Mutations in a nanobody directed at an archaeal Nitrosopumilus output domain-containing protein

The binder covered a largely helical surface of the target, a Nitrosopumilus output domain-containing protein from a Thermoprotei archaeon. Aromatic and aliphatic side chains made up much of this surface, alongside a short loop and a few polar and charged residues. All structures and binding outcomes described here came from computational prediction, and none was measured.

Target sequence: MSEKRELVRNFLKEVLSEVFAPSFYVVLEYHTSKMLGEDFADCLMRDPRKAYEIMTKVLNSEYTVHILDSLVSRHLESLGIDIKDSIMKLKEGDNKLIILAAEKYFKLRRRK

Starting nanobody sequence: EVQLVESGGGLVQAGGSLRLSCVASGITELLFPMAWYRQPPGNERDWVATIVGDFVLYADSVKGRFTVSRDNAKNTLYLQMNSLEPEDTATYYCWDLLRRIWGQGTLVTVSS

Modelled complex:
Amino acid sequence: MSEKRELVRNFLKEVLSEVFAPSFYVVLEYHTSKMLGEDFADCLMRDPRKAYEIMTKVLNSEYTVHILDSLVSRHLESLGIDIKDSIMKLKEGDNKLIILAAEKYFKLRRRK
Amino acid sequence: EVQLVESGGGLVQAGGSLRLSCVASGITELLFPMAWYRQPPGNERDWVATIVGDFVLYADSVKGRFTVSRDNAKNTLYLQMNSLEPEDTATYYCWDLLRRIWGQGTLVTVSS
């Protein structure tokens, strides 16, 4: 349970830094803490729709969230991970793809 | 084929200002998302700023001194650099986040 949360947290820290902006996860954490008093990964695991809402508010549009999702999906594809729409599925209350993506992402790195 | 061409670099005294430009060729408009990076002599490329739609995020080292903007009529992305310091000396690159294309770079040298 807490292992999956930590995988998702570290996945987002690394991938969002790589594909979008190095400080972006810190911005998500700041806003989530101010709004809810919890960290972003906790919010995402318990209430994916709320996590999506926070991302939309921070990025100031669903269009920008969609672009971020595309960047994450392309990065995963370049690593051989065939998972798309992991961020956009949060809008539907579904965190299963982002959990799976995090699990696959760290399995690849452990095999080094 | 999309190509990115930066310009506007040069020699400037500390405290001075420069405006860099990035023009995309091979498309009808400068597409988002984009980023600015810089590579100081003998060092790795450092992230400067990311722009997606109206959302802009800056590295802490340049926040308040640098501003990213667009001119849609000219299909051009700008980096306005104010209060320049010798530590800002680097080759500056624009980066297309979706197409993963670097520009050729433009050199900025800040002298005391």
């Amino acid at each position: 349970m807490s292992e999956k949360r930590e995988l998702v947290r570290n996945f987002l820290k690394e991938v969002l830094s790589e594909v979008f902006a190095p400080s972006f996860y810190v911005v998500l954490e700041y806003h989530t803490s101010k709004m809810l008093g919890e960290d972003f990964a906790d919010c995402l695991m318990r209430d994916p729709r709320k996590a999506y809402e926070i991302m939309t508010k921070v990025l100031n549009s669903e269009y920008t969230v969609h672009i971020l999702d595309s960047l994450v999906s392309r990065h995963l594809e370049s690593l051989g991970i065939d998972i798309k729409d992991s961020i956009m599925k949060l809008k539907e209350g579904d965190n299963k793809l982002i959990i799976l993506a995090a699990e696959k992402y760290f399995k690849l790195r452990r095999r080094k | 084929e999309v190509q990115l061409v930066e310009s506007g670099g040069g020699l400037v005294q500390a405290g001075g200002s420069l405006r860099l430009s990035c023009v995309a060729s091979g498309i009808t408009e400068l597409l988002f998302p984009m980023a600015w990076y810089r590579q100081p002599p003998g060092n790795e490329r450092d992230w400067v700023a990311t722009i997606v739609g109206d959302f802009v995020l800056y590295a802490d080292s340049v926040k308040g001194r640098f501003t990213v903007s667009r001119d849609n009529a000219k299909n051009t992305l700008y980096l306005q650099m104010n209060s320049l310091e010798p530590e800002d000396t680097a080759t500056y690159y624009c980066w297309d986040l979706l197409r993963r294309i670097w520009g050729q770079g433009t050199l900025v040298t800040v002298s005391s």

Residues were numbered sequentially along each chain, without an antibody numbering scheme. In the starting model, the binder's CDR1 residue P33 lay against target I67 and L71, and framework W47 rested on the target loop at A21 and P22. In CDR2, T50 formed a hydrogen bond to the backbone of target F20, while V52, F55 and L57 covered neighboring, mostly nonpolar side chains. In CDR3, L97 and L98 both met target L71. Every mutation was made in the binder, and each trial was compared with the parent sequence, meaning the best design up to that point.

The first trial, G53→P in CDR2, was strongly disfavored by the calculation. Glycine had made no stable contact with the target, and the proline variant could not be placed on it reliably. Proline restricts the backbone and lacks an amide hydrogen, so it may have disturbed the shape of the loop.

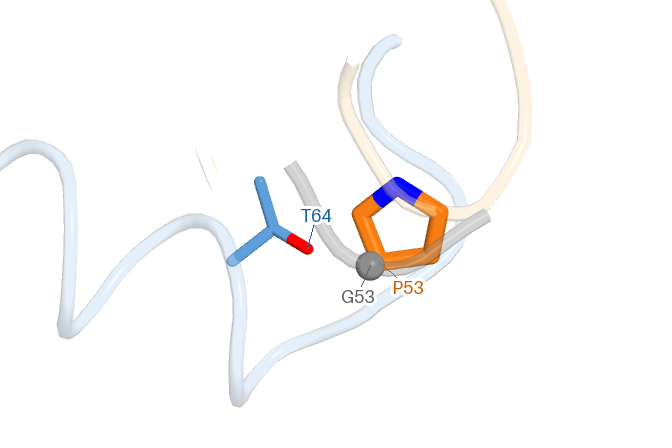
G53→P is shown near target T64, with the old side chain in gray, the new one in orange and target residues in blue, as in all close-ups. Each close-up shows one of several predicted models, with close polar atoms joined by dashes; the text goes by what most predictions agree on, which may be fewer bonds.

With L30→P/F32→I in CDR1, predicted affinity rose. Position 30 had no lasting target contact as either leucine or proline. F32 had none either, whereas I32 grazed target Y63 and I67. This small nonpolar contact may have helped, as may a stiffer loop, but the two contributions could not be separated. Both mutations entered the parent sequence.

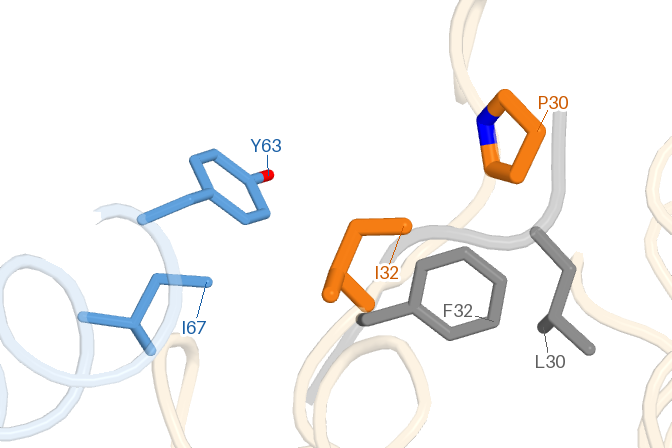
L30→P/F32→I is shown with target Y63 and I67.

T50→V in CDR2 caused a large fall in predicted affinity. The parent's threonine was hydrogen bonded to the backbone of target F20, and with valine no dependable binding arrangement emerged. Valine has nearly the same shape but carries a methyl in place of the hydroxyl, which pointed to the hydrogen bond as the important feature.

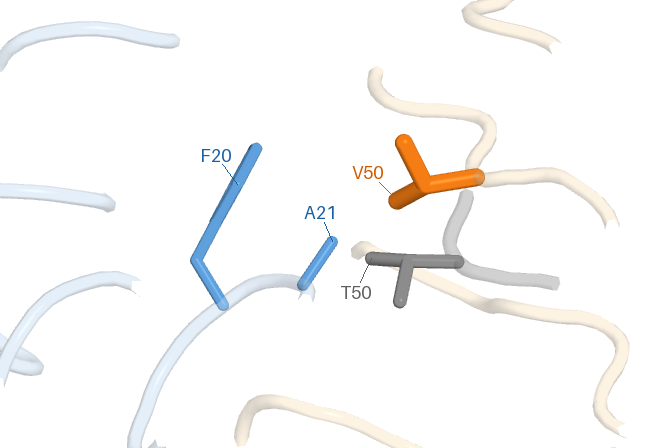
T50→V is shown beside target F20 and A21.

The variant I32→L/L97→M, altered in CDR1 and CDR3, was expected to be a weaker binder. L32 gave up the light contact that isoleucine had made with target Y63 and I67. M97 met target F20 and L71 just as leucine had, and binder P33 gained a contact with L71. Either the loss at position 32 or the greater flexibility of methionine could have been responsible.

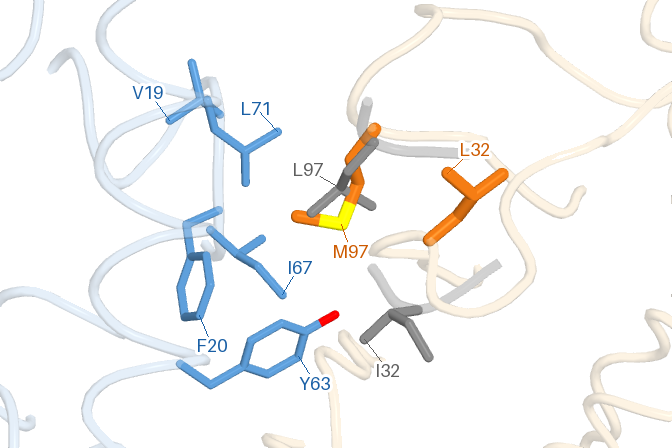
I32→L/L97→M is shown with target V19, F20, Y63, I67 and L71.

The calculation strongly disfavored T50→I. Isoleucine lay against target F20 and A21 but could not form the hydrogen bond to the F20 backbone, and binder L97 lost its contact with target L71. Together with the valine result, this suggested that nonpolar packing was no substitute for a polar partner to that backbone.

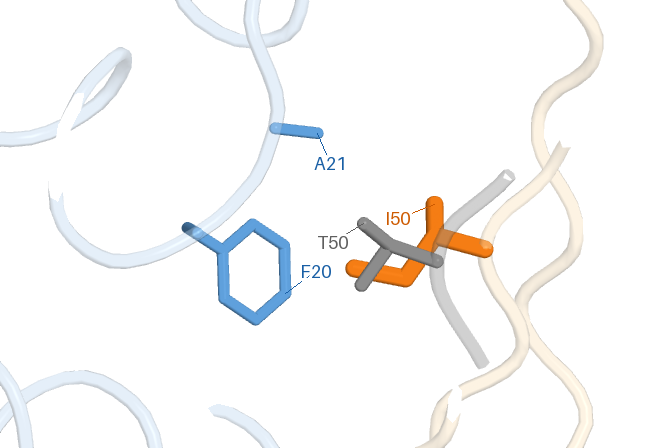
T50→I is shown next to target F20 and A21.

P33→A in CDR1 raised predicted affinity. Proline had rested against target I67, which alanine only brushed, but the adjacent binder residue I32 now settled against target Y63. Removing the proline ring may have let the loop shift, trading a contact at one position for a better fit at the next. A33 was carried forward in the parent sequence.

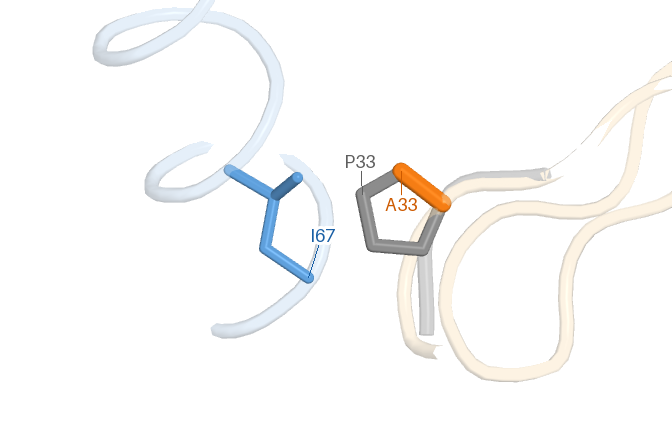
P33→A is shown with target I67.

Predicted affinity fell with G53→H/R100→Y, in CDR2 and CDR3. Glycine had by now come just within reach of target T64 and I67, and histidine instead leaned on target Y63. R100 had been in marginal contact with target R74, H75 and S78, and tyrosine kept only the first two. These changes did not clearly explain the decline or show which mutation caused it.

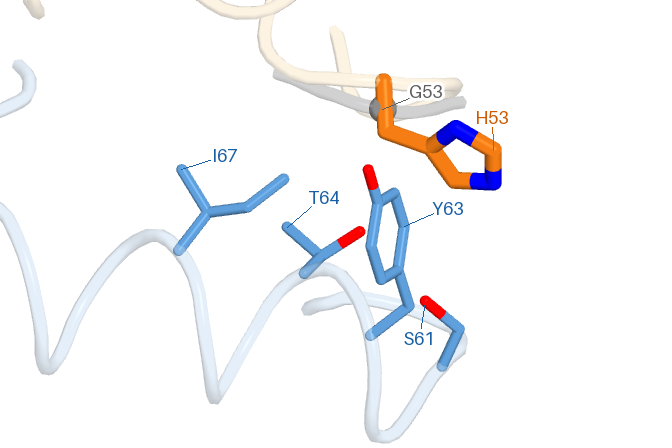
G53→H is shown among target S61, Y63, T64 and I67.

The CDR2 pair T50→A/F55→I was expected to be a much weaker binder, and its position on the target was left uncertain. It removed both the hydroxyl that bonded to the backbone of target F20 and the aromatic ring that had lain among target F20, F24, V58 and L59. Given the earlier results at position 50, the alanine alone might have been enough, so little could be concluded about I55.

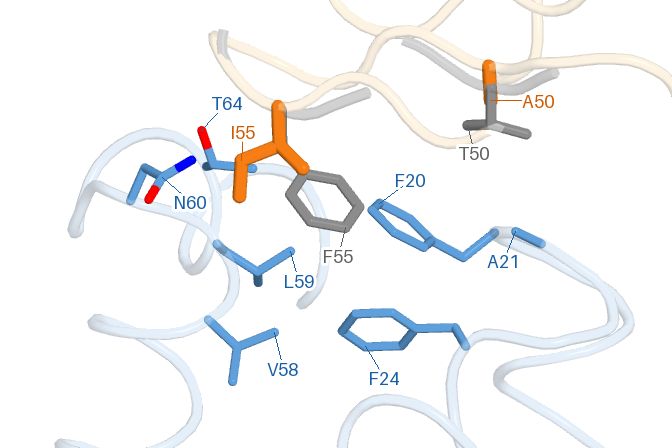
T50→A/F55→I, laid onto the parent's pose, is shown with target F20, A21, F24, V58, L59, N60 and T64.

F55→S/L98→D, in CDR2 and CDR3, was disfavored by the calculation. Of the phenylalanine's hydrophobic partners, serine retained only target L59. L98 had lain against target L71 and R74, with a backbone hydrogen bond to R74; aspartate stayed on L71 and formed a salt bridge with R74 instead. Elsewhere, binder A33, W47 and T50 gained contacts, while I32, L57 and L97 lost some. The exposed ion pair probably did not make up for the lost hydrophobic burial.

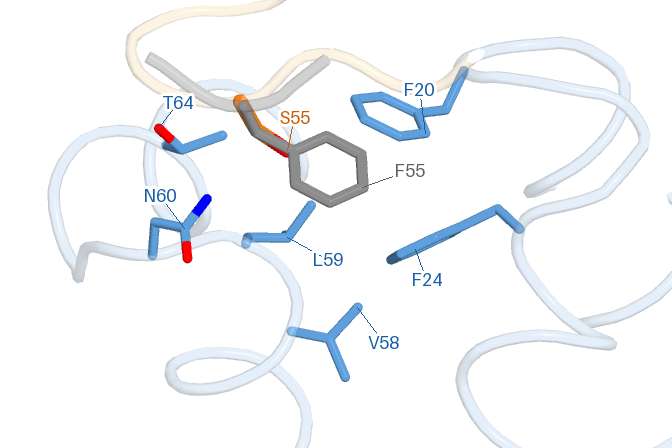
F55→S is shown with target F20, F24, V58, L59, N60 and T64.

Predicted affinity dropped sharply for V52→F/L97→R, again in CDR2 and CDR3. F52 kept valine's contacts with target F20, T64 and I67 and extended to L68 and L71. R97 retained target F20 and L71, reached V19, and made hydrogen bonds to the V19 and F20 backbone and, through its own backbone, to R74. However, binder L98 moved off target L71 and onto I67, and binder R100 came close to the like charge of target R74. Crowding and a positive charge in a nonpolar site plausibly outweighed the added contacts.

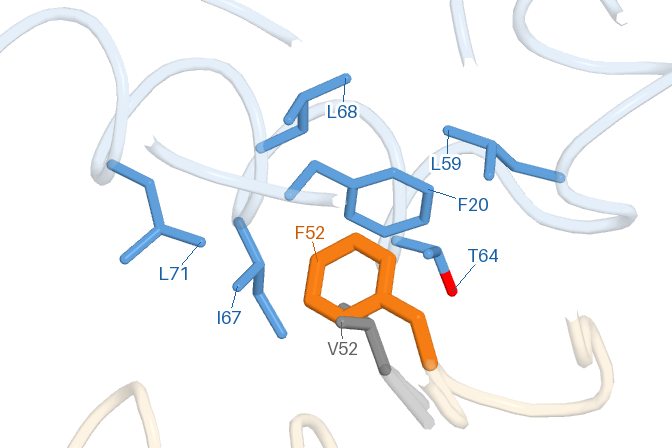
V52→F is shown with target F20, L59, T64, I67, L68 and L71.

L57→M in CDR2 lowered predicted affinity. Leucine had covered target S23, F24 and V27, whereas methionine kept the first two and exchanged V27 for A21. Binder L97 also lost its contact with target F20. The unbranched chain apparently suited this patch less well, despite being similarly hydrophobic.

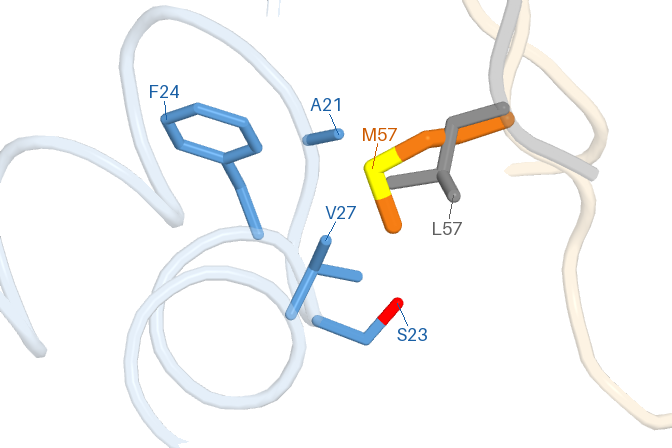
L57→M is shown beside target A21, S23, F24 and V27.

The single CDR3 mutation L97→F was heavily disfavored by the calculation. Phenylalanine preserved the contacts with target F20 and L71 and added V19, so no lost contact accounted for the result. One possibility was that the rigid ring fitted poorly into a space matched to leucine.

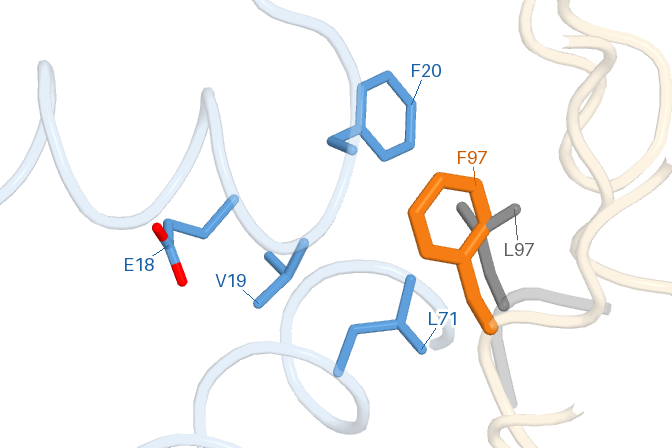
L97→F is shown with target E18, V19, F20 and L71.

L98→I left predicted affinity essentially unchanged. Isoleucine only skimmed target L71 and R74, where leucine had made closer contact, and the backbone hydrogen bond to R74 was no longer seen. Those interactions therefore seemed to contribute little in this setting. The parent sequence kept L98.

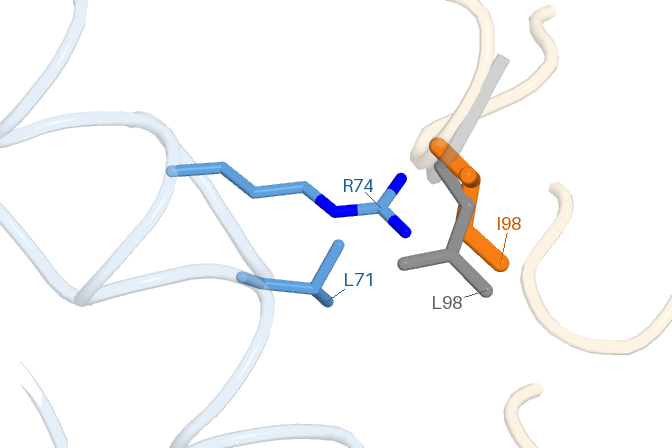
L98→I is shown next to target L71 and R74.

A33→L/F55→G, in CDR1 and CDR2, gave a steep fall in predicted affinity. No trustworthy model of the complex was obtained. Leucine added bulk where alanine had just reached target I67, and glycine removed the entire side chain that had met target F20, F24, V58 and L59. Either change might have unseated the binder.

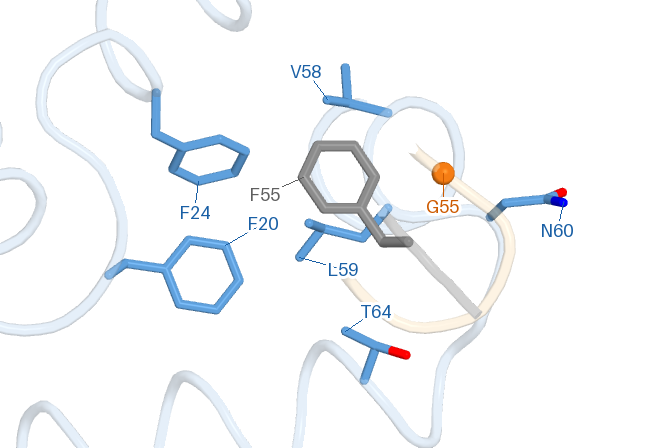
F55→G is shown with target F20, F24, V58, L59, N60 and T64.

With L57→G, the nanobody was expected to be a far weaker binder. The contacts with target S23, F24 and V27 disappeared, and binder I32 and V52 came away from target Y63 and T64, respectively. New hydrogen bonds from binder D54 to target N60 and S61, and a contact between binder T50 and target A21, did not compensate. The leucine thus appeared both to cover its own patch and to help position the rest of the interface.

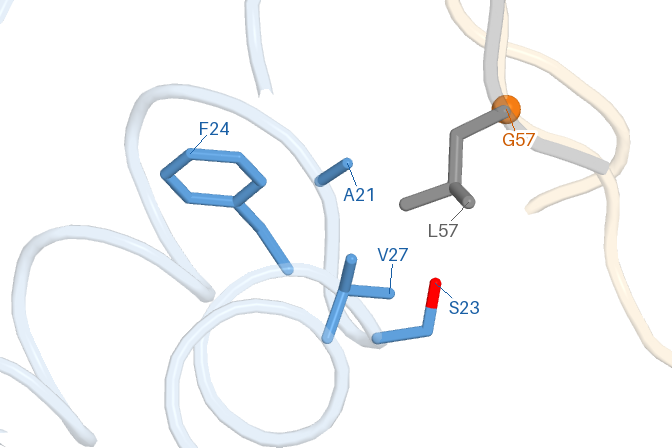
L57→G is shown with target A21, S23, F24 and V27.

Although chemically conservative, F55→L/L98→M was strongly disfavored by the calculation. L55 reached target F20 and L59 but no longer F24 or V58. M98 kept target L71 and the backbone hydrogen bond to R74, losing the packing against R74. Binder L57 shifted from target V27 toward F20 and A21, and W47 gained target S23. Incomplete filling of the site at position 55 was a plausible cause, though it did not explain why this pair fared worse than the one containing serine.

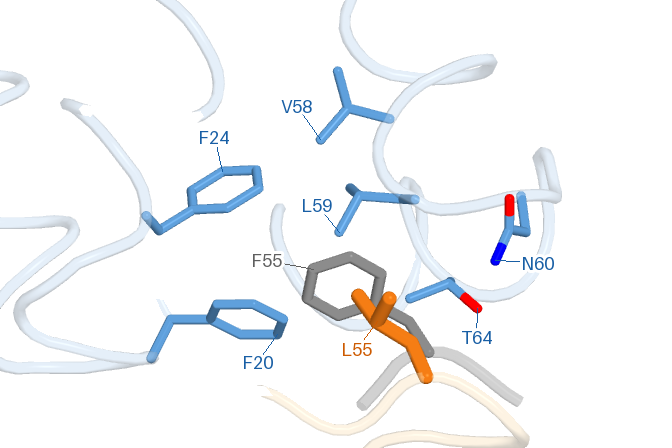
F55→L is shown among target F20, F24, V58, L59, N60 and T64.

For L57→Q/L97→Y, predicted affinity fell by a wide margin. Glutamine retained only target S23, leaving the nonpolar F24 and V27. Tyrosine kept target F20 and L71, added V19 and hydrogen bonded to the F20 backbone. Binder A33, T50 and D54 gained contacts, but I32 and V52 lost target Y63 and T64, much as with glycine at position 57. Both mutations echoed earlier unfavorable changes, and both may have contributed.

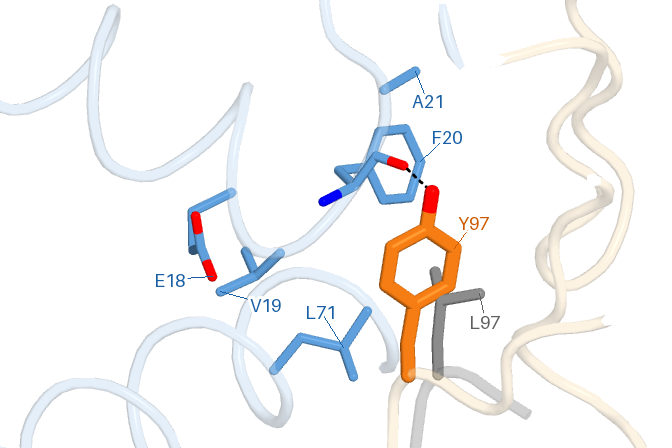
L97→Y is shown with target E18, V19, F20, A21 and L71.

G53→V/L98→F, in CDR2 and CDR3, was favored by the calculation. Valine sat against target Y63, where glycine had only skirted T64 and I67. F98 spread across target I67, S70 and L71, giving up leucine's packing against R74 but keeping the backbone hydrogen bond to it. Binder R100 also formed a salt bridge with target E18. Broader nonpolar coverage of the helix and the new ion pair could both have helped, but neither mutation was tested alone. The pair joined the parent sequence.

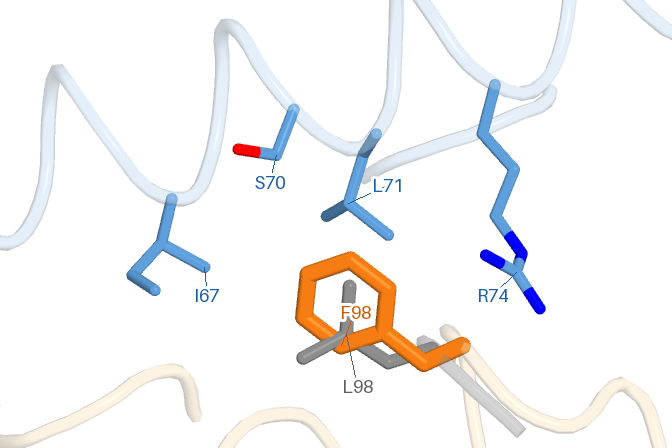
L98→F is shown with target I67, S70, L71 and R74.

The calculation weighed heavily against L57→F/L97→V. The parent's leucines had covered target S23, F24 and V27 from position 57 and target F20 and L71 from position 97, while the variant had no well-defined placement. Enlarging one side chain and shortening the other may have spoiled the fit at either site or both.

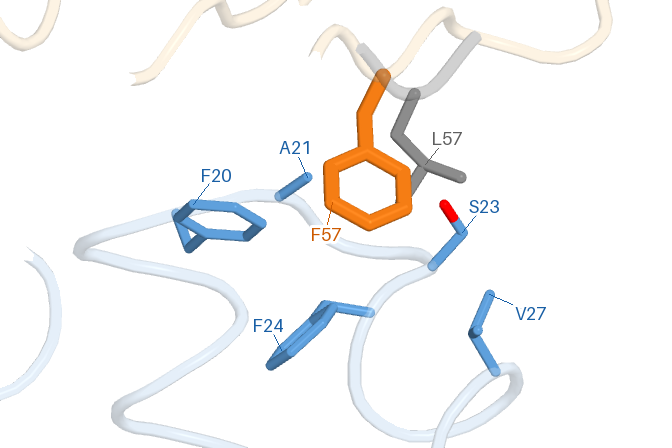
L57→F is shown beside target F20, A21, S23, F24 and V27.

The best design overall carried L30→P/F32→I/P33→A/G53→V/L98→F. It was expected to be a much stronger binder than the starting nanobody, and its interface was modelled with confidence.

Final nanobody sequence: EVQLVESGGGLVQAGGSLRLSCVASGITEPLIAMAWYRQPPGNERDWVATIVVDFVLYADSVKGRFTVSRDNAKNTLYLQMNSLEPEDTATYYCWDLFRRIWGQGTLVTVSS

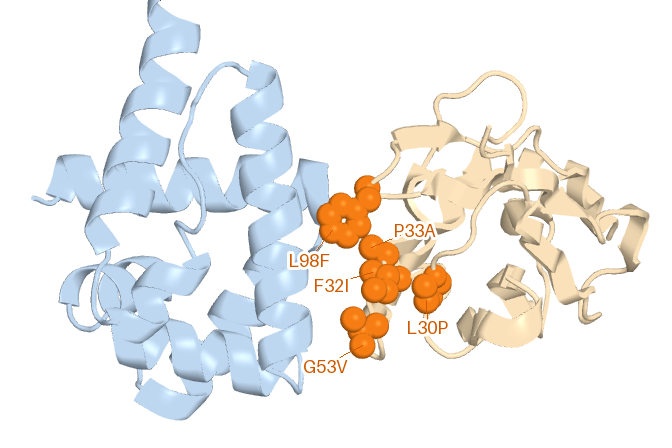
The whole final complex is shown with the target in pale blue, the binder in pale orange and the side chains that differ from the start as orange spheres.

Taken together, the predictions favored a closely fitted hydrophobic surface around target F20, with a hydrogen bond from binder T50 to that residue's backbone. Leucine was preferred at binder position 57, over target S23, F24 and V27, and at position 97, against target F20 and L71. Every variant that replaced either leucine fared worse. Phenylalanine at position 55, against target F20, F24, V58 and L59, and valine at position 52, against target F20, T64 and I67, also appeared worth keeping, although they were changed only in combination with other mutations. Binder W47, which covered target A21 and P22, was never varied.

The gains came along the target helix bearing Y63, I67, S70 and L71. There the predictions favored a small alanine at binder position 33 and, as parts of pairs, I32 with P30 and V53 with F98; the latter pair came with a salt bridge from binder R100 to target E18. They argued against removing the hydroxyl at position 50, placing proline at 53, shrinking the side chain at 55 or 57, and adding bulk at 97. Extra contacts and hydrogen bonds did not by themselves raise predicted affinity, especially when the fit of the hydrophobic center was disturbed.